Side-chain variation in a minibinder against a THAP4-like β-barrel

The target is a THAP4-like heme-binding β-barrel domain-containing protein from flowering plants (Mesangiospermae), with the sequence: MRKESNRRSDQQKKSPGIETETPKKMEGGGAPAPAAPPPAPHPAVAPLAFLLGKWRGEGEGSFPTISPFRYGEELVFSHHPSKPVISYTQRTWKPASGEPMHAESGYWRPRPDGSVEVVISQSTGLAEVQKGSFDAEKKTLTLQSELVGNASKVKQITRAFQLVDGELSYVVQMATITTSLQPHLKALLKKI

The starting design is a 64-residue minibinder: SEDDMNEAELRAAFWKAFREFAALAREYRRIMASPNGGKPSPEFEAKYDRAFEKVLRLGYKLFQ

Backbone model:
């Protein structure tokens, strides 16, 4: 019984590759005055501040058992300054049509010793606990899965991220019950 | 000589390879976005693939 865990094309509902249309708005007045600078990030989050924001670009996927594919992608890393946690969302779409492909969300919890814990829920039903480390000065981060749940085939997922000349680059590797750790995804994203 | 690196040297080599790969990925994107729907040369494709393979090889050694 093959499960479609880790497939990036599993889509349950139509979802546009762009933000939802805004409802009609009541236009009130003139432009607001420039606001004060945003508050500093929470001290636990500050070393990963380089991730915060919205990122958009394209990626490529492959695996020994699937045909190569391309995808558009948006990552959002956000936080409330009073909380030691980063909220994370990801969505992908077919580049030509904008048809939704894959989505995931979760939380990243950095620690003072340079370690990080991440929990992720994927739109395929797969769940992950990832552990890793970061270097705030070099703007690098690696994650290895500690637990992969709701997965019949997927055994391990690793992720590596680096900020390179203002763009976020990542590589994902995956292992399954039949395939050792192999490249799966790579992408390059601009901050928007 | 990758077999002779200590952990710190291996980590530095990994992230250097990663930066070099990311630069090639930016160039790949630029070529694909050209007005004529450009395609990378076979030579560039080979360079891109070798750079990616190096990231994966070093990562495998470092993040076992």
């Amino acid at each position: 019984m093959r499960k479609e865990s880790n497939r990036r094309s599993d889509q349950q509902k139509k979802s546009p590759g762009i933000e939802t249309e805004t409802p009609k708005k009541m236009e009130g007045g003139g432009a607001p005055a420039p606001a004060a600078p945003p508050p500093a990030p929470h001290p636990a989050v500050a070393p990963l501040a380089f991730l915060l924001g919205k990122w958009r670009g394209e990626g490529e996927g492959s695996f020994p058992t699937i045909s190569p594919f391309r995808y558009g992608e948006e990552l959002v890393f956000s936080h409330h300054p009073s909380k030691p946690v980063i909220s994370y969302t990801q969505r992908t779409w077919k580049p030509a049509s904008g048809e939704p492909m894959h989505a995931e969300s979760g939380y990243w919890r950095p620690r003072p010793d340079g370690s990080v814990e991440v929990v992720i829920s994927q739109s395929t039903g797969l769940a992950e606990v990832q552990k890793g480390s970061f270097d705030a000065e070099k703007k690098t981060l690696t994650l290895q899965s500690e637990l992969v749940g709701n997965a019949s085939k997927v055994k391990q997922i690793t992720r590596a991220f680096q900020l390179v000349d203002g763009e976020l680059s990542y590589v994902v590797q995956m292992a399954t019950i039949t395939t050792s750790l192999q490249p799966h995804l790579k992408a390059l994203l601009k901050k928007i | 000589s990758e077999d002779d690196m200590n952990e710190a040297e291996l980590r530095a080599a990994f992230w250097k390879a990663f930066r070099e790969f990311a630069a090639l990925a930016r160039e790949y994107r630029r070529i694909m976005a050209s007005p004529n729907g450009g395609k990378p040369s076979p030579e560039f494709e080979a360079k891109y693939d070798r750079a990616f393979e190096k990231v994966l090889r070093l990562g495998y050694k470092l993040f076992q």

The site consists mainly of target β-strands. The binder's first helix runs from target T140 and T142, across A160 to V164, towards E167, L188 and K190, while its second helix meets V171, P183 and K186 and ends near T142. Every structure and effect reported here is computed, not measured. Each mutant is made from, and compared with, the best design so far, called the incumbent.

When F to W at position 52 is introduced, the predicted complex is far weaker. F52, on the second helix, rests against target V171, P183 and K186. The mutant cannot be placed reliably on the target, perhaps because an indole is too large for a space that suits a phenyl ring.

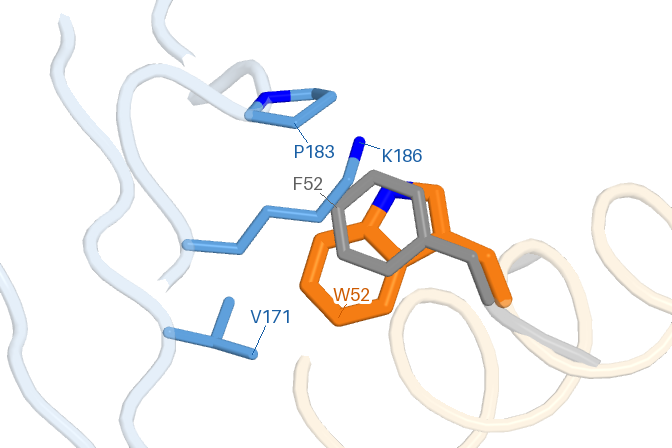
F to W at position 52, overlaid on the incumbent's pose near target V171, P183 and K186, with the old side chain gray, the new one orange and target residues blue. In every panel, a dashed line is a polar contact in that particular model; the description keeps to bonds found in a majority of the models.

Once R to G at position 29 is made, binding is expected to fall sharply. R29, on the first helix, forms a salt bridge with target E167 and lies against L188 and the like-charged K190. No dependable arrangement emerges with glycine, which gives up the side chain and may also destabilize the helix.

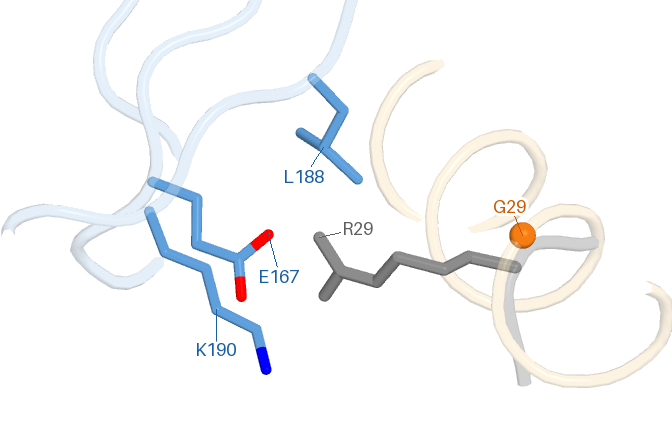
R to G at position 29, overlaid on the incumbent's pose near target E167, L188 and K190.

With W to R at position 15, the binder's modelled hold loosens greatly. W15, on the first helix, covers target T140, L141, T142, F161 and Q162. The mutant's placement is uncertain, but a flexible, charged chain is plausibly a poor substitute for a ring lying across neighbouring strands.

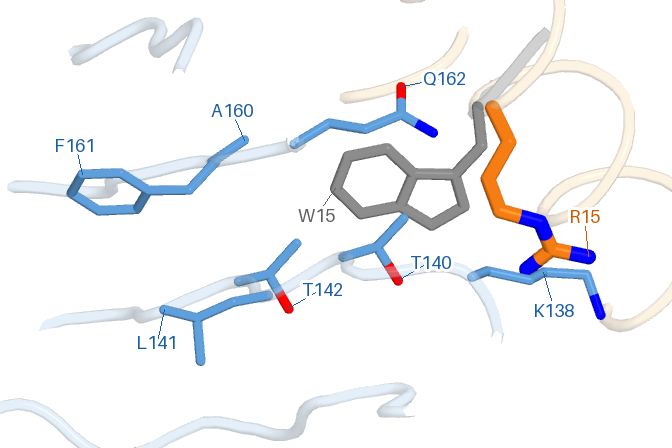
W to R at position 15, overlaid on the incumbent's pose near target T140, T142, F161 and Q162.

The mutant with F to S at position 18 has a much looser predicted grip. F18 reaches from the first helix onto target A160 to Q162 and S169 to Y170 and V171, in the middle of the site. Small, polar serine would leave this patch uncovered, which may explain why no convincing complex forms.

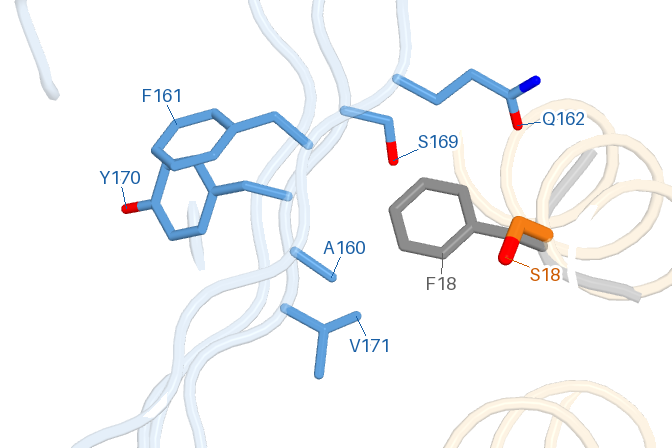
F to S at position 18, overlaid on the incumbent's pose near target A160, Q162, S169 and V171.

When F to Y at position 18 is introduced, the computed complex is far weaker, and its geometry is unresolved. Tyrosine retains the ring that meets target A160 and V171, so the likely difficulty is its hydroxyl, which may lack either room or a hydrogen-bonding partner.

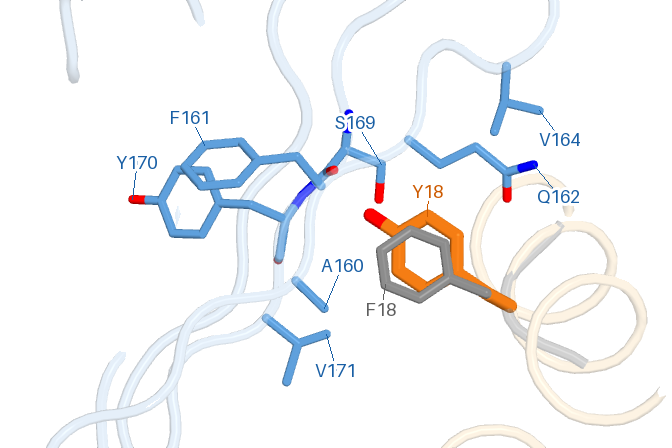
F to Y at position 18, overlaid on the incumbent's pose near target A160, Q162, V164 and V171.

Once W to Y at position 15 is made, binding is expected to drop steeply, with no settled placement. Aromatic character alone appears insufficient: a phenol may fail to reproduce the indole's fit over target T140 to T142, F161 and Q162.

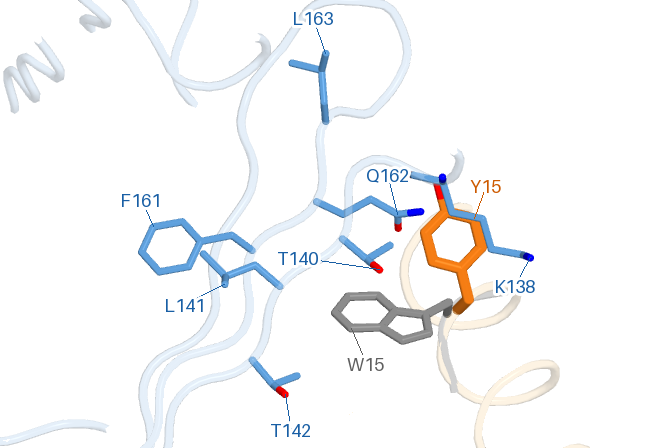
W to Y at position 15, overlaid on the incumbent's pose near target T140, T142, F161 and Q162.

With F to L at position 14 and R to H at position 29, the predicted hold loosens greatly, leaving the new contacts unknown. F14, on the first helix, only grazes target A160, whereas R29 pairs with target E167. Histidine, shorter and mostly neutral, would probably lose that pairing, although neither swap is tested alone.

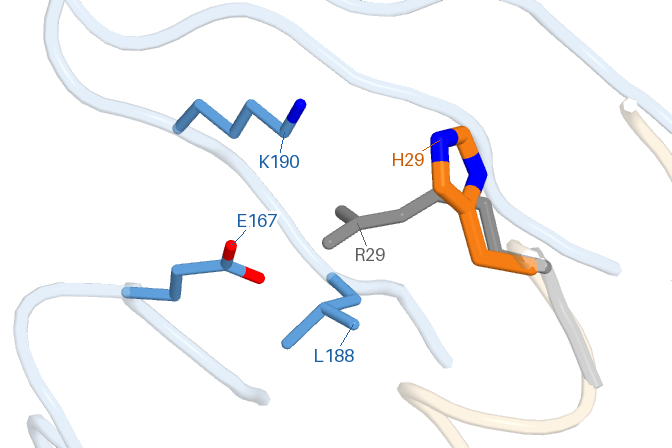
R to H at position 29, overlaid on the incumbent's pose near target E167, L188 and K190.

The mutant with F to K at position 18 has a far looser modelled grip and no well-defined position on the target. Lysine would bring a charge to the patch around target A160 and V171, where shedding water is probably costly, and it lacks the flat face of phenylalanine.

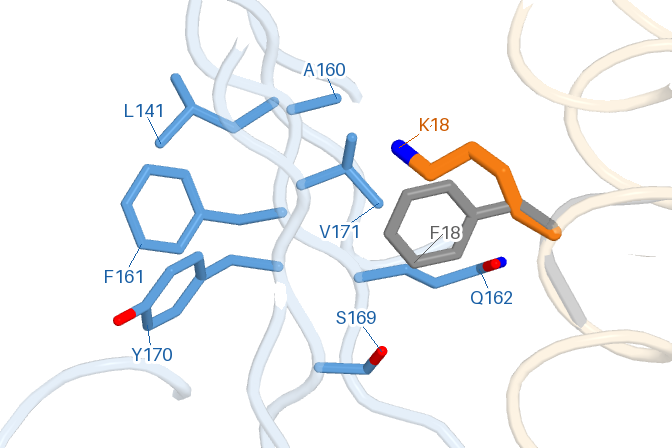
F to K at position 18, overlaid on the incumbent's pose near target A160, Q162, S169 and V171.

When R to E at position 26 is introduced, the predicted complex is much weaker. R26, on the first helix, forms salt bridges with target D165 and E167 and touches L188. The mutant yields no trustworthy structure, but repulsion between glutamate and this acidic patch is a reasonable inference.

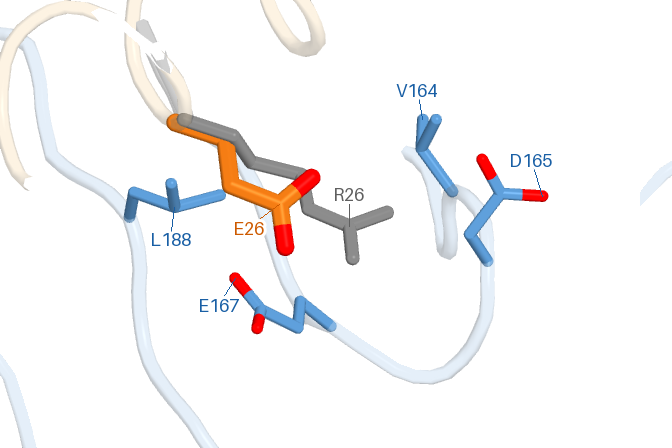
R to E at position 26, overlaid on the incumbent's pose near target D165, E167 and L188.

Once F to Y at position 63 is made, binding is expected to increase, and this mutant becomes the incumbent. Both rings, at the end of the second helix, lie against target T142. The hydroxyl makes no identified new interaction, so the contacts leave the gain unexplained.

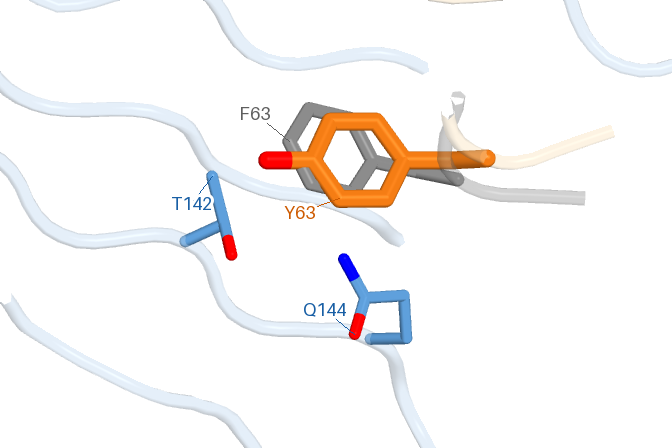
F to Y at position 63, beside target T142 and Q144.

With W to H at position 15, the computed hold of the Y63 incumbent loosens greatly. W15 here spans target T140, T142, F161 and Q162. The smaller imidazole may cover too little of that surface, though the mutant's placement is too uncertain to confirm this.

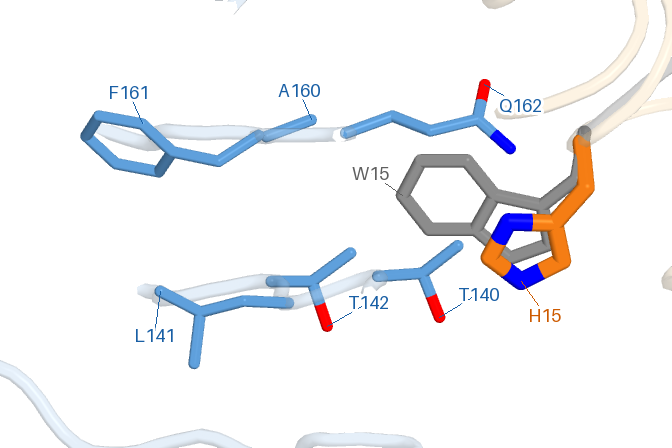
W to H at position 15, overlaid on the incumbent's pose near target T140, T142, F161 and Q162.

The mutant combining R to G at position 29 with L to A at position 56 has a far looser predicted grip and no reliable bound arrangement. It removes the arginine that pairs with target E167 and shortens a second-helix side chain resting on target P183. Glycine alone is damaging in the starting design and could account for the loss, so the effect of alanine remains unknown.

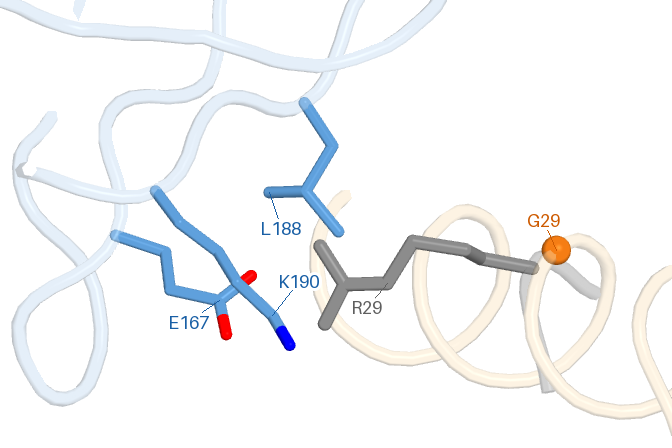
R to G at position 29, overlaid on the incumbent's pose near target E167, L188 and K190.

When G to A at position 59 is introduced, the modelled complex is far weaker and poorly defined. G59, on the second helix, has no persistent contact with the target, so contacts offer no explanation. An added methyl group might crowd nearby side chains.

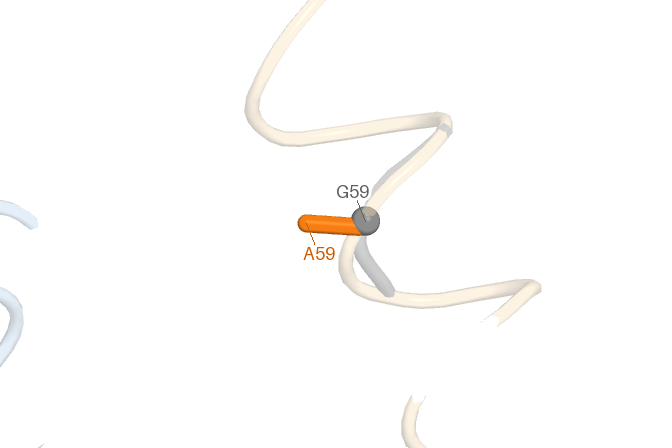
G to A at position 59, overlaid on the incumbent's pose, with no target residue near enough to draw.

Once D to E at position 49 and Y to M at position 63 are made together, binding is expected to increase, and both swaps pass into the incumbent. Position 49, on the second helix, has no lasting target contact with either acid. Position 63 exchanges target T142 for the loop residue L181. Flexible methionine may suit that hydrophobic partner, and glutamate generally favors helices more than aspartate does, but neither swap can be credited separately.

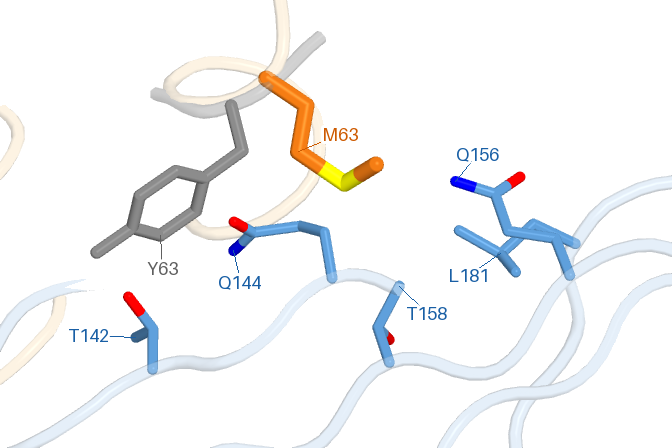
Y to M at position 63, beside target T142, Q144, T158 and L181.

With W to H at position 15, now alongside E49 and M63, the predicted hold tightens, and the swap is kept. Whereas tryptophan covers target T140 to T142, F161 and Q162, histidine lies against D135, K138 and T140 and hydrogen-bonds to T140. Elsewhere, binder F14, F21 and A25 gain contacts with target T142, V171 and L188 respectively, while binder R19, Y48 and M63 lose their packing against Q162, E60 and L181. The same swap is strongly disfavored alongside D49 and Y63, which suggests that the second-helix changes let the interface resettle around a smaller, polar ring.

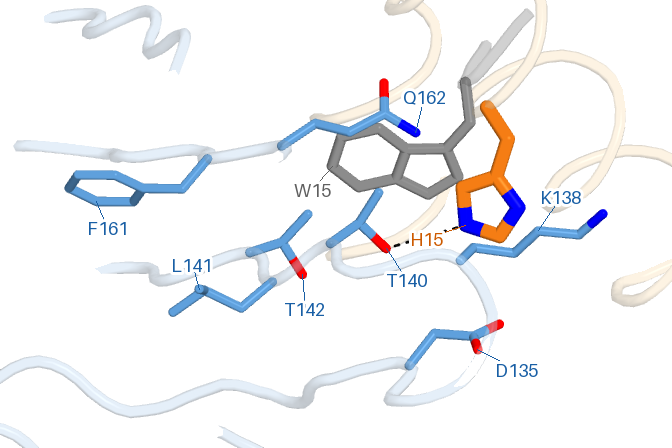
W to H at position 15, beside target D135, K138, T140 and T142.

The mutant with H to W at position 15 and R to Q at position 26 has a far looser computed grip. Tryptophan regains its earlier contacts but lacks the hydrogen bond to target T140. Glutamine keeps arginine's hydrogen bond to the backbone of target V164 and touches L188, but loses the salt bridge with E167. Binder R29 gains target L188, while binder F14, R19 and F21 lose T142, V164 and V171 respectively. Undoing a favorable swap and removing a charge pair probably both contribute, in unknown proportions.

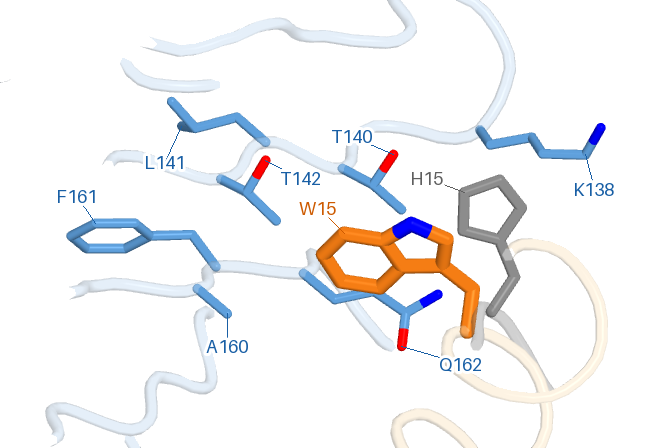
H to W at position 15, beside target K138, T140, T142, F161 and Q162.

The best design overall carries H15, E49 and M63, and is predicted to bind far better than the start, with a confidently modelled interface. Its sequence is: SEDDMNEAELRAAFHKAFREFAALAREYRRIMASPNGGKPSPEFEAKYERAFEKVLRLGYKLMQ

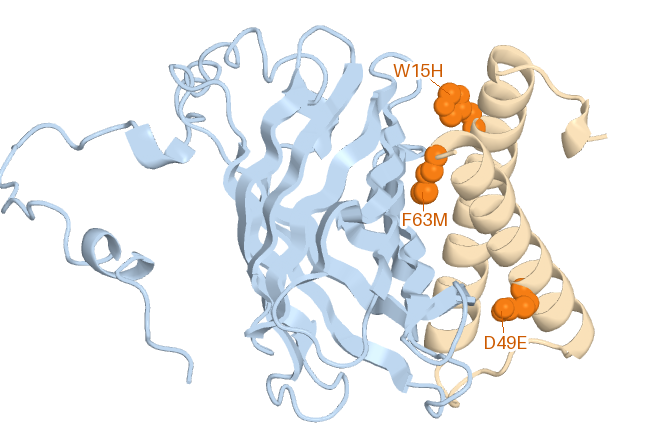
The final complex, with the target pale blue, the binder pale orange and side chains that differ from the start as orange spheres.

Against this target, the predictions favor a closely fitted hydrophobic centre, with binder F18 over target A160 to Q162, S169 and V171, and binder F52 against V171, P183, L185 and K186. Beside this centre they favor arginines at binder positions 26 and 29, both paired with target E167. Position 15 depends on context: tryptophan is the best residue tried until E49 and M63 are present, when histidine, hydrogen-bonded to target T140, does better. Those supporting residues are favored as a pair, and in the final model E49 forms a salt bridge with target K186 while M63 lies on target T142 to Q144 and T158.

The predictions argue against a larger ring at binder position 52, a hydroxyl or charge at 18, arginine or tyrosine at 15, loss of the positive charge at 26 or 29, and even the small step from glycine to alanine at 59.